A nanobody against a TPR repeat region from Rotaria socialis

The site posed a problem of mixed chemistry. Its largely helical surface set aromatic and other nonpolar side chains among lysines, arginines and acids, so a binder had to cover greasy groups while accommodating charges of both signs. The target was the EDRF1 TPR repeats region domain-containing protein of Rotaria socialis, possibly just one domain of it. All structures and binding outcomes here were predicted by computation, and none was measured in an assay.

Target sequence: MGAYWMNKCAQAAKNFDHEAAKEVKDQFRKSFESFDAGIQAFEKINDKSNIALLHSKLGRLMSYYAQFYAPVVNGVRQEFYQQKRQSYQKAFDYFHRGLKLIENRPDLSDIYRTLSWELSNTYFTMATSLQDYAPLITMSQDDIEKEIIDCMTRALKHLDIELNTPSSHRYTLAKYRAATIHHRLASLLHNPP

Starting nanobody (VHH): QVQLVESGGGLVQPGGRLRLSCAASGFTFLRARMQWYRQSPGTERELVAAIDNTFNDIDYGDSVKGRFTISRDNAKTTVYLEMNSLKPEDTATYYCSAKAAGKKYWGRGTQVTVSS

Computed backbone of the complex, before any changes:
């Protein structure tokens, strides 16, 4: 996403501008069509490497679209949460399909690790988004906390590859992220006195 | 082979209702943007409604907002158009359309006639 589109998204969020929001949605739709057309082209030649990479791009696109549903419109709290949740679920589906496609290709391990990293990041992003919007969501506090815990647990699961690869360029960042997740989980449990 | 088969058209009185169906095959339904268009003799085709599974987005033409409802059944690969409070100006041939992987496909159409 270029700086121009990020500025348009911020303006729509700030000013409740339905025309700017439509323009942003159209850009997401065009980006999806481009990536989807790419997948179908690479499927014709059975290029699993590029198909998996395009699934990563689609997963990231859907994660960004979920973040687009920031609560800038009063009175639409629960509707935003359901739309946000659906978009994150689609992101997870794209990442999982990419991982499944190349799971038996050790020659594509770098792509596999990148997909796992992106999936972990997306779970972490969803968890932090739930924390940011918890006061605005019409759900019980217990249900929100359970969903945050589930997302963080899944983020930890998908860090395992990097955490077991000390030579990875992501190893130090993966360790920092895991410590951050563990700290947040401990805080949610409200250590008993 | 892409196929879009419309059904459910017919003759109905003003204020009546109809439900159109479009059975789709030959493409990845879940990734397609499904649309309904209509055309009266001597006019251009106009968008009636569109539904997008990827972004969970629905669009309606201004003249049908509040009266028509588009929906899809992904298990049956079918798109529906529920038409309520029908008016004589809704008389047209209704076409199912799919946009997938940068290509647009059309059905053969089904006739809706609203008259006394």
């Amino acid at each position: 996403m270029g700086a121009y589109w990020m500025n348009k998204c911020a303006q729509a969020a700030k000013n409740f501008d339905h025309e700017a929001a439509k323009e942003v949605k159209d850009q997401f739709r065009k980006s999806f069509e481009s990536f989807d057309a790419g997948i179908q082209a690479f499927e014709k030649i059975n290029d699993k490497s590029n198909i998996a990479l395009l699934h990563s791009k689609l997963g990231r696109l859907m994660s960004y679209y979920a973040q687009f549903y920031a609560p800038v419109v009063n009175g639409v709290r629960q509707e935003f949460y359901q739309q946000k949740r659906q978009s994150y679920q689609k992101a997870f589906d794209y990442f999982h399909r990419g991982l499944k496609l190349i799971e038996n290709r050790p020659d594509l391990s770098d792509i596999y690790r990148t997909l796992s990293w992106e999936l972990s990041n997306t779970y972490f992003t969803m968890a932090t988004s739930l924390q940011d919007y918890a006061p605005l969501i019409t759900m019980s506090q217990d249900d929100i906390e359970k969903e945050i815990i589930d997302c963080m647990t899944r983020a930890l699961k998908h860090l395992d590859i990097e955490l077991n690869t000390p030579s990875s360029h992501r190893y130090t960042l993966a360790k920092y992220r895991a410590a951050t997740i563990h700290h947040r989980l401990a805080s949610l449990l409200h250590n008993p006195p | 082979q892409v196929q879009l088969v419309e059904s459910g058209g017919g003759l109905v009185q003003p204020g009546g209702r109809l439900r159109l169906s479009c059975a789709a095959s030959g493409f990845t339904f879940l990734r397609a943007r499904m649309q309904w268009y209509r055309q009266s003799p001597g006019t251009e085709r106009e968008l009636v409604a569109a539904i997008d599974n990827t972004f969970n987005d629905i669009d309606y033409g201004d003249s049908v907002k509040g009266r028509f409802t588009i929906s899809r059944d992904n298990a049956k690969t079918t798109v529906y158009l529920e038409m309520n409070s029908l008016k004589p100006e809704d008389t047209a041939t209704y076409y199912c359309s799919a946009k997938a992987a940068g290509k647009k496909y059309w059905g053969r159409g089904t006739q809706v006639t609203v008259s006394s």

Residues were numbered sequentially along each chain, not by an antibody scheme. In the starting model, the binder's CDR2 laid Thr54 and Phe55 on a nonpolar patch formed by target Phe28, Phe32, Met62 and Tyr65, while CDR1 and CDR3 made salt bridges to nearby acids. Each variant was built on the best design so far, the incumbent, and compared with it.

Variant 1. The takeaway for R31N/T54D was that predicted binding deteriorated. Binder Arg31 in CDR1 had paired with target Asp36, and Thr54 in CDR2 had rested on target Phe32 and Met62. The variant could not be placed with confidence. Burying a carboxylate against nonpolar groups may have been costly, but the two changes were not separated.

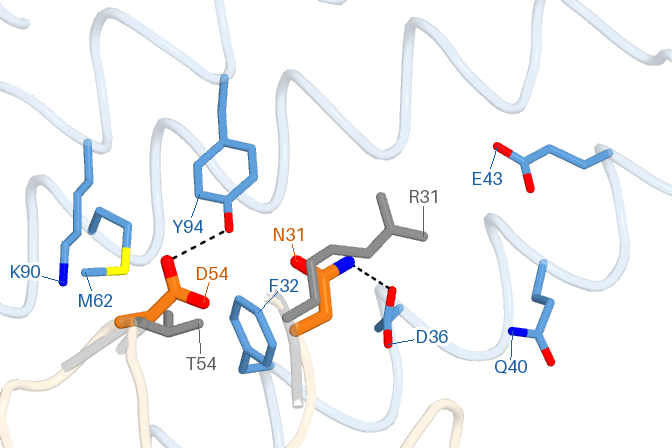
R31N/T54D near target Phe32, Asp36 and Met62, with old side chains gray, new ones orange and target residues blue. In every panel, a dashed line is a polar contact in that particular model; the text follows the consensus of the predictions, so the two can differ.

Variant 2. The complex bearing T54W/F55W was likely looser than the incumbent's. Binder Thr54 and Phe55 had shared the nonpolar patch, with the phenyl ring also touching target Arg29. No reliable binding arrangement emerged, perhaps because adjacent indoles were too bulky for the space.

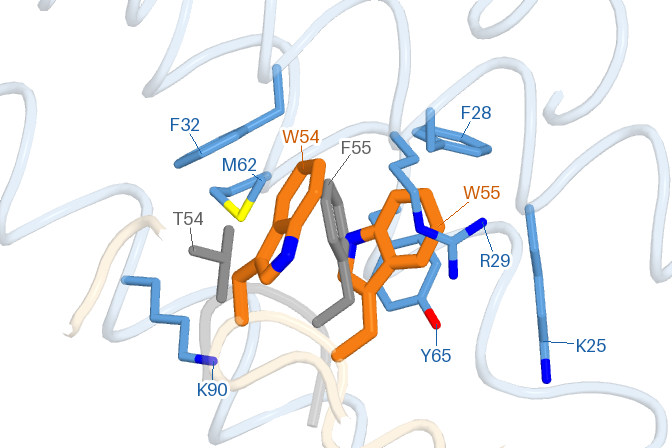
T54W/F55W with target Phe28, Phe32, Met62 and Tyr65.

Variant 3. The K99R/G102L variant was predicted to bind more strongly and became the incumbent. In CDR3, Arg99 kept the lysine's packing and salt bridge with target Glu33. Leu102 lay against target Glu33 and Ala37, where glycine had made no lasting contact, and binder Ala101 moved from target Gln40 to Ala37. The added packing was a plausible cause, though neither change was tried alone.

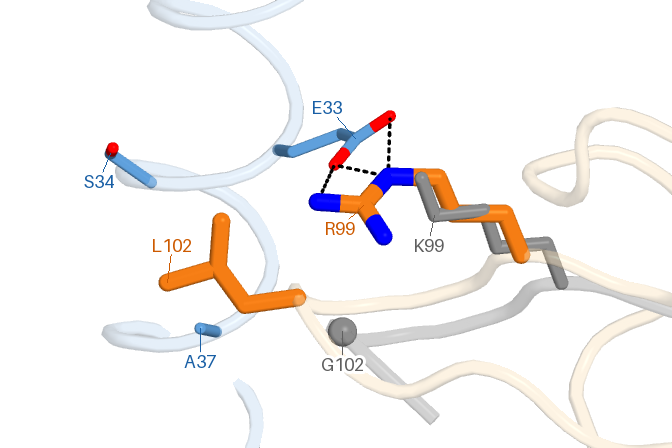
K99R/G102L with target Glu33, Ser34 and Ala37.

Variant 4. T54V rendered the binder more potent in the prediction and was carried forward. Like threonine, valine packed on target Phe32 and Met62 and made a backbone hydrogen bond to target Lys90. Replacing a hydroxyl with a methyl preserved the shape and probably suited the nonpolar surroundings better. Nearby, binder Asp59 gained a salt bridge to target Lys25, while binder Asp57 lost one to target Arg29.

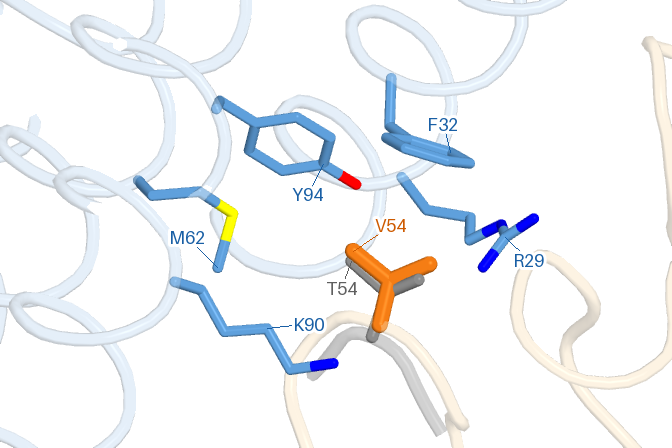
T54V with target Phe32, Met62 and Lys90.

Variant 5. Under F55M/L102Y, the modelled affinity moved downward. Binder Met55 still reached target Phe28 and Tyr65 but lost the ring's contacts with Phe32 and Met62. Binder Tyr102 added packing on target Ala37 and a hydrogen bond to the backbone of Ser34. Poorer coverage of the patch may have outweighed those gains.

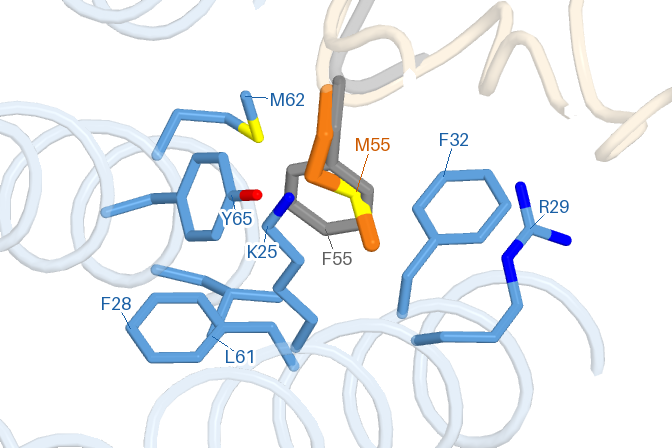
F55M with target Phe28, Phe32, Met62 and Tyr65.

Variant 6. D57P/D59E against the incumbent, in predicted binding: a large advantage to the incumbent. In CDR2, Asp57 had only grazed target Lys25 and Tyr65, and proline brushed Tyr69 and Gln83 instead. Binder Glu59 lost the aspartate's salt bridge to target Lys25. These small contact differences hardly explained such a drop, and proline may have strained the backbone.

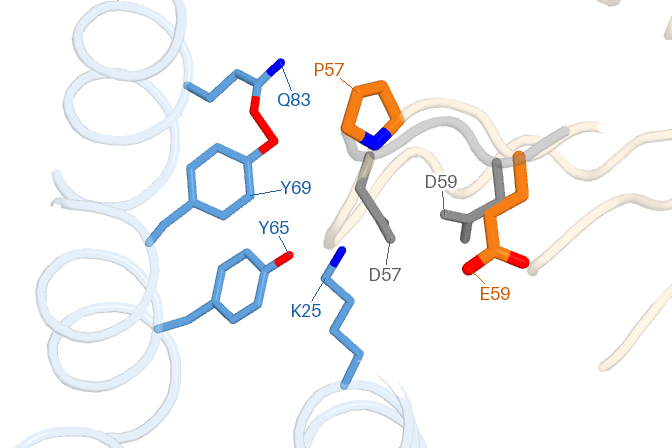
D57P/D59E with target Lys25, Tyr65, Tyr69 and Gln83.

Variant 7. For N56G/D57N, the takeaway was that predicted binding held steady, so the incumbent stayed. Binder Gly56 gave up faint contacts with target Gln86 and Lys90, while Asn57 settled against target Lys25. Neither original side chain seemed to contribute much in this background.

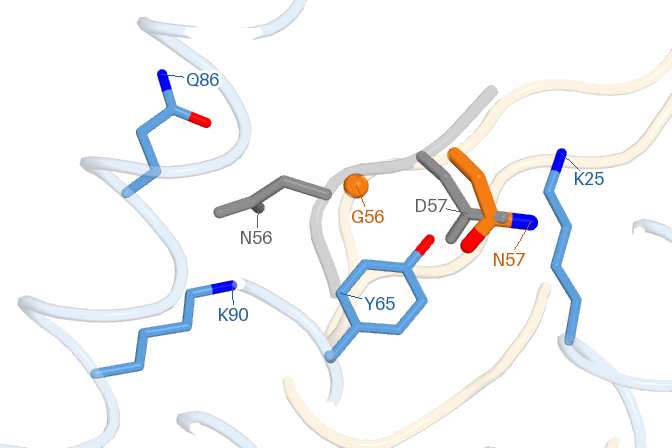
N56G/D57N with target Lys25, Gln86 and Lys90.

Variant 8. With R31N/N53D, the complex was likely tighter, and this became the incumbent. Binder Asn31 replaced the salt bridge to target Asp36 with a hydrogen bond and packing, kept its contacts with target Arg29 and Phe32, and removed a positive charge from beside target Arg97. Binder Asp53 retained the backbone hydrogen bond to target Lys90. Both changes may have suited these basic neighbors, and the result made T54D the likelier cause of the loss in variant 1.

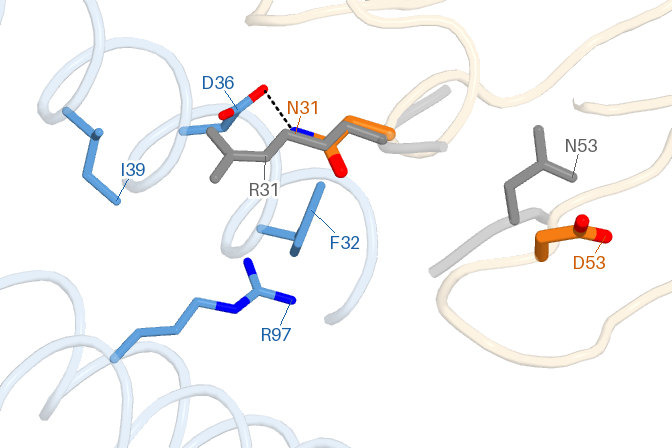
R31N/N53D with target Phe32, Asp36 and Arg97.

Variant 9. The V54W/A100K variant was a far weaker predicted binder than the incumbent, and its placement was uncertain. Binder Val54 had fitted against target Phe32 and Met62, whereas Ala100 in CDR3 had made no stable contact. As in variant 2, tryptophan at 54 accompanied the loss of a dependable model, suggesting crowding, though the lysine could have contributed.

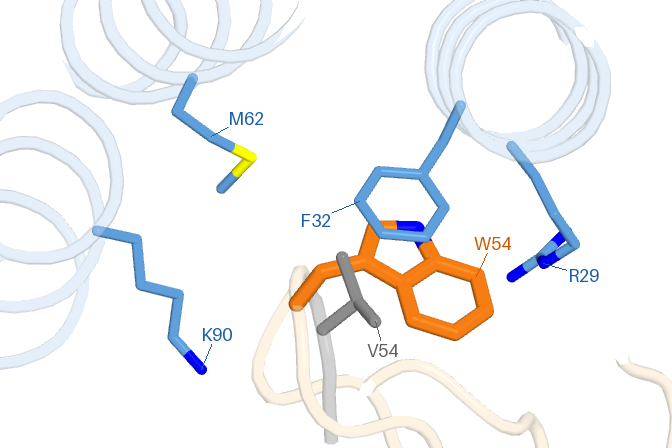
V54W with target Arg29, Phe32, Met62 and Lys90.

Variant 10. F55N rendered the binder less potent in the model. Binder Asn55 touched target Phe28 and Tyr65 but lost Arg29, Phe32, Met62 and a backbone hydrogen bond to Tyr65. Binder Val54 also slipped from target Met62 toward Phe28. This single change suggested that a small polar amide could not replace a broad aromatic face.

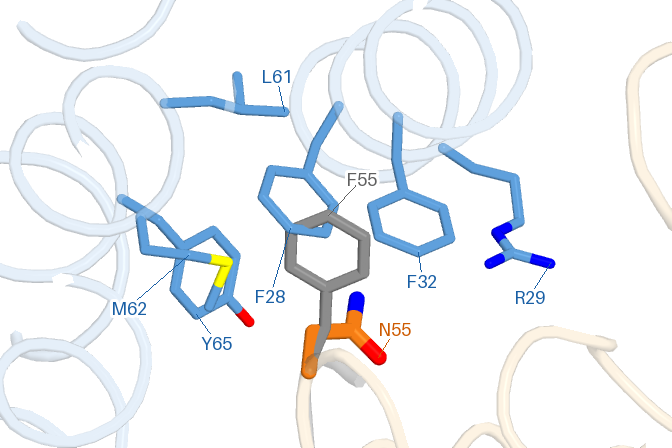
F55N with target Phe28, Arg29, Phe32, Met62 and Tyr65.

Variant 11. Under K103R/K104E, the computed affinity stayed about level, and the incumbent was kept. Neither CDR3 position engaged the target consistently before or after, which probably explained why even a charge reversal passed unnoticed.

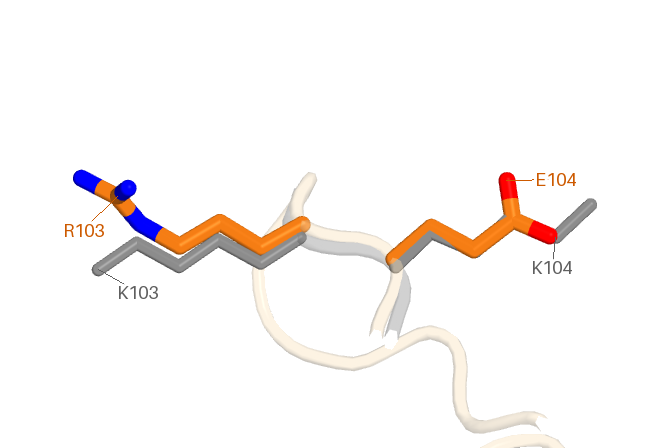
K103R/K104E, with no target residue near enough to draw.

Variant 12. R33S/L102F versus the incumbent, in modelled binding: advantage to the incumbent. Serine in CDR1, like the arginine before it, only skimmed target Arg29. Binder Phe102 kept its contacts with target Glu33 and Ser34 but lost Ala37, and binder Asn56 lost hydrogen bonds to target Gln86 and Lys90. The ring may have fitted less well than leucine, although the serine's share was unknown.

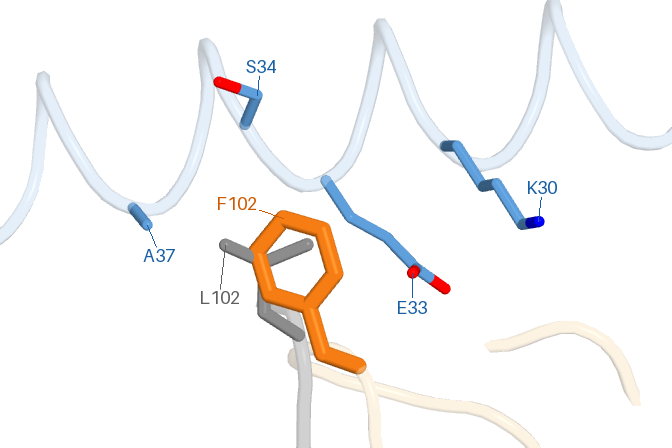
L102F with target Glu33, Ser34 and Ala37.

Variant 13. The takeaway for R99E was that predicted binding barely changed, leaving the incumbent in place. Binder Arg99 had formed salt bridges with target Asp26 and Glu33. Glutamate lost these and sat near the like charge of Glu33, but made a backbone hydrogen bond to target Arg29, on which binder Arg33 and Asp52 now packed. Either those contacts compensated, or the salt bridges were worth less than they appeared.

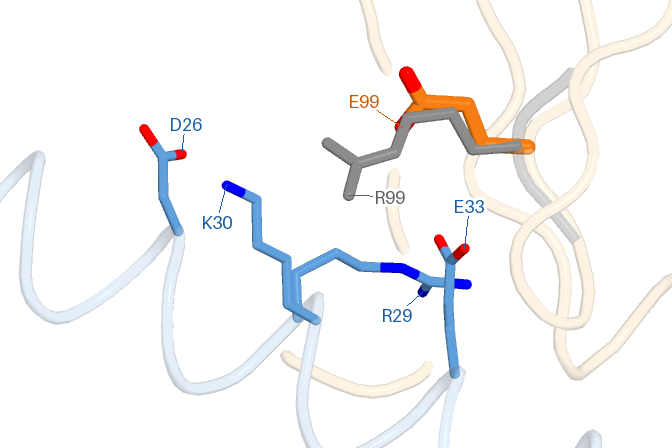
R99E with target Asp26, Arg29, Lys30 and Glu33.

Variant 14. The complex carrying R33K/D57S was likely about as tight as the incumbent's, and the changes were not kept. Binder Lys33 remained at the fringe of target Arg29. Binder Ser57 gave up a salt bridge to target Lys25, and Val54 lost contact with target Met62. As in variant 7, the acid at 57 appeared dispensable.

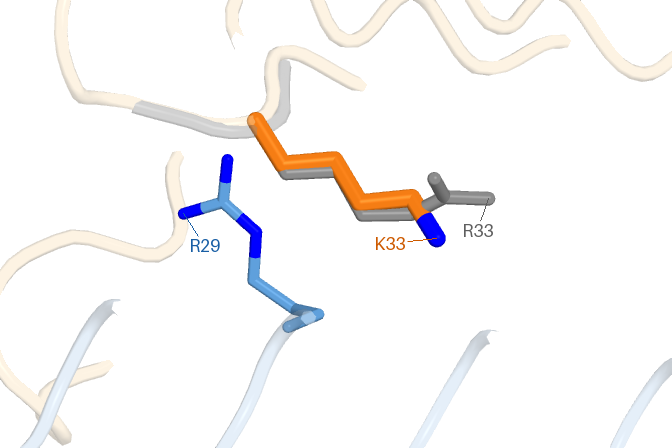
R33K with target Arg29.

Variant 15. The D52R/L102Q variant was expected to bind far more weakly than the incumbent. In CDR2, Asp52 had paired with target Arg29, but arginine paired with target Glu33 instead, and the binder shifted. Binder Gln102 kept only its packing on Glu33, losing target Ser34 and Ala37. Reversing the charge beside Arg29 may have displaced the loops, with the polar glutamine possibly adding to the loss.

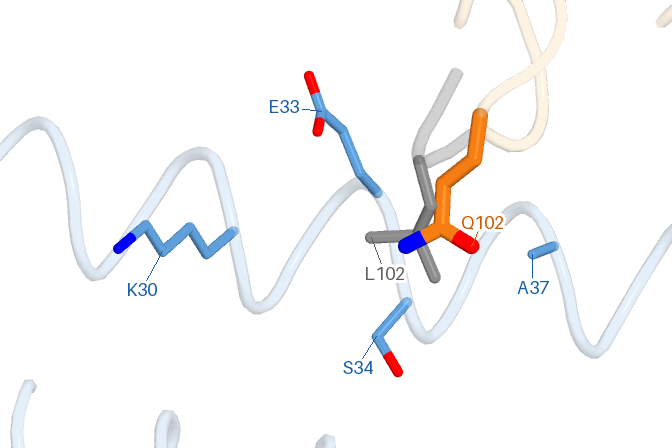
L102Q with target Glu33, Ser34 and Ala37.

Variant 16. D52T/R99Q rendered the binder less potent by prediction. Binder Thr52 scarcely reached target Arg29, although binder Asp57 picked up a salt bridge to it. Binder Gln99 traded its salt bridges for a hydrogen bond to target Glu33. Since position 99 had tolerated even glutamate, losing Asp52 was the likelier cause.

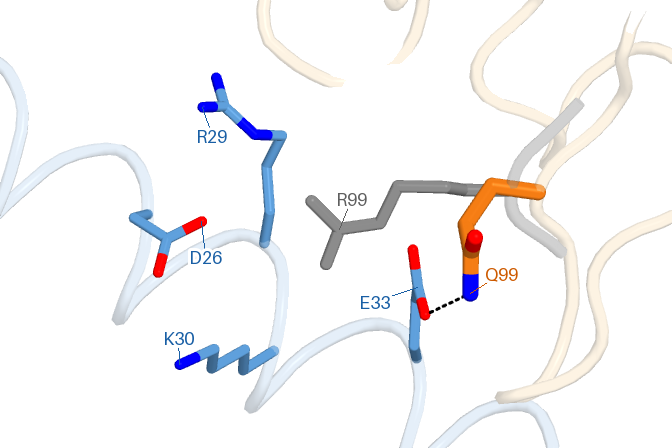
R99Q with target Asp26, Arg29, Lys30 and Glu33.

Variant 17. Under D52N/A101G, the predicted affinity fell steeply. Binder Asn52, similar in shape to aspartate but neutral, made no persistent target contact. Binder Gly101 exchanged packing on target Ala37 for a backbone hydrogen bond to Asp36, and binder Asn31 and Arg99 lost contacts with target Arg29. This again pointed to the charge at 52, though glycine may also have loosened CDR3.

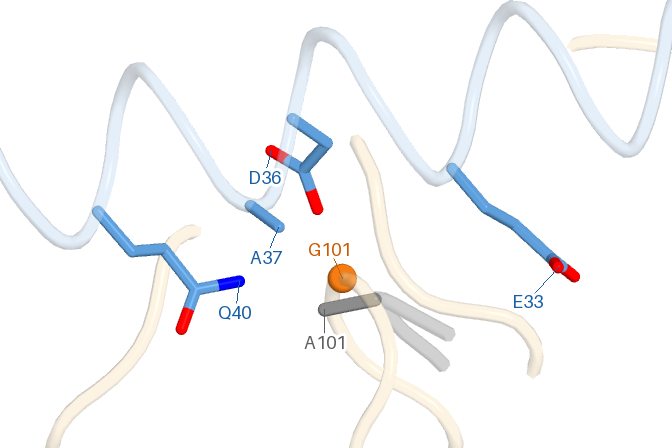
A101G with target Glu33, Asp36, Ala37 and Gln40.

The best design overall was variant 8, carrying R31N/N53D/T54V/K99R/G102L. It was predicted to bind far better than the starting nanobody, and its interface was modelled with confidence.

Final sequence: QVQLVESGGGLVQPGGRLRLSCAASGFTFLNARMQWYRQSPGTERELVAAIDDVFNDIDYGDSVKGRFTISRDNAKTTVYLEMNSLKPEDTATYYCSARAALKKYWGRGTQVTVSS

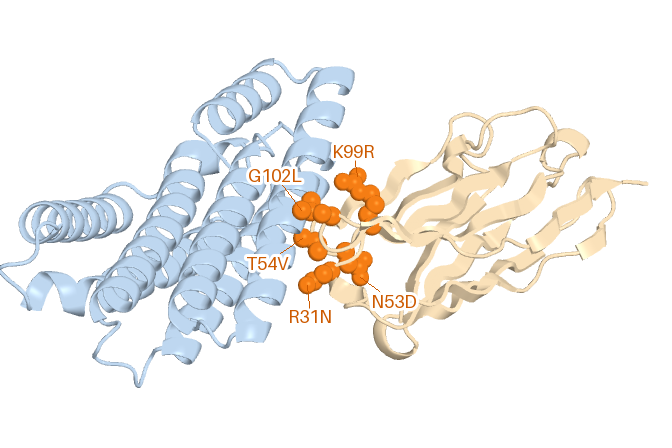
The whole final complex, with the target pale blue, the binder pale orange and side chains that differ from the start as orange spheres.

The predictions favored a nonpolar core in CDR2: a compact valine at binder position 54 against target Phe32 and Met62, and phenylalanine at 55 spanning the patch through to Phe28 and Tyr65. Beside this core they favored aspartate at binder 52, paired with target Arg29. Every replacement of it fared worse, though always alongside another change. Binder Leu102 lying along target Glu33, Ser34 and Ala37, and the pair of binder Asn31 and Asp53, completed the preferred interface, again without being tested singly.

Binder positions 99, 103 and 104 tolerated substitution, as did 57 when given a small polar residue, so a modelled salt bridge did not always mark an important side chain. The predictions argued against bulk or charge at 54, replacing the phenyl ring at 55, removing the acid at 52 and, more tentatively, proline at 57 or an aromatic or polar side chain at 102.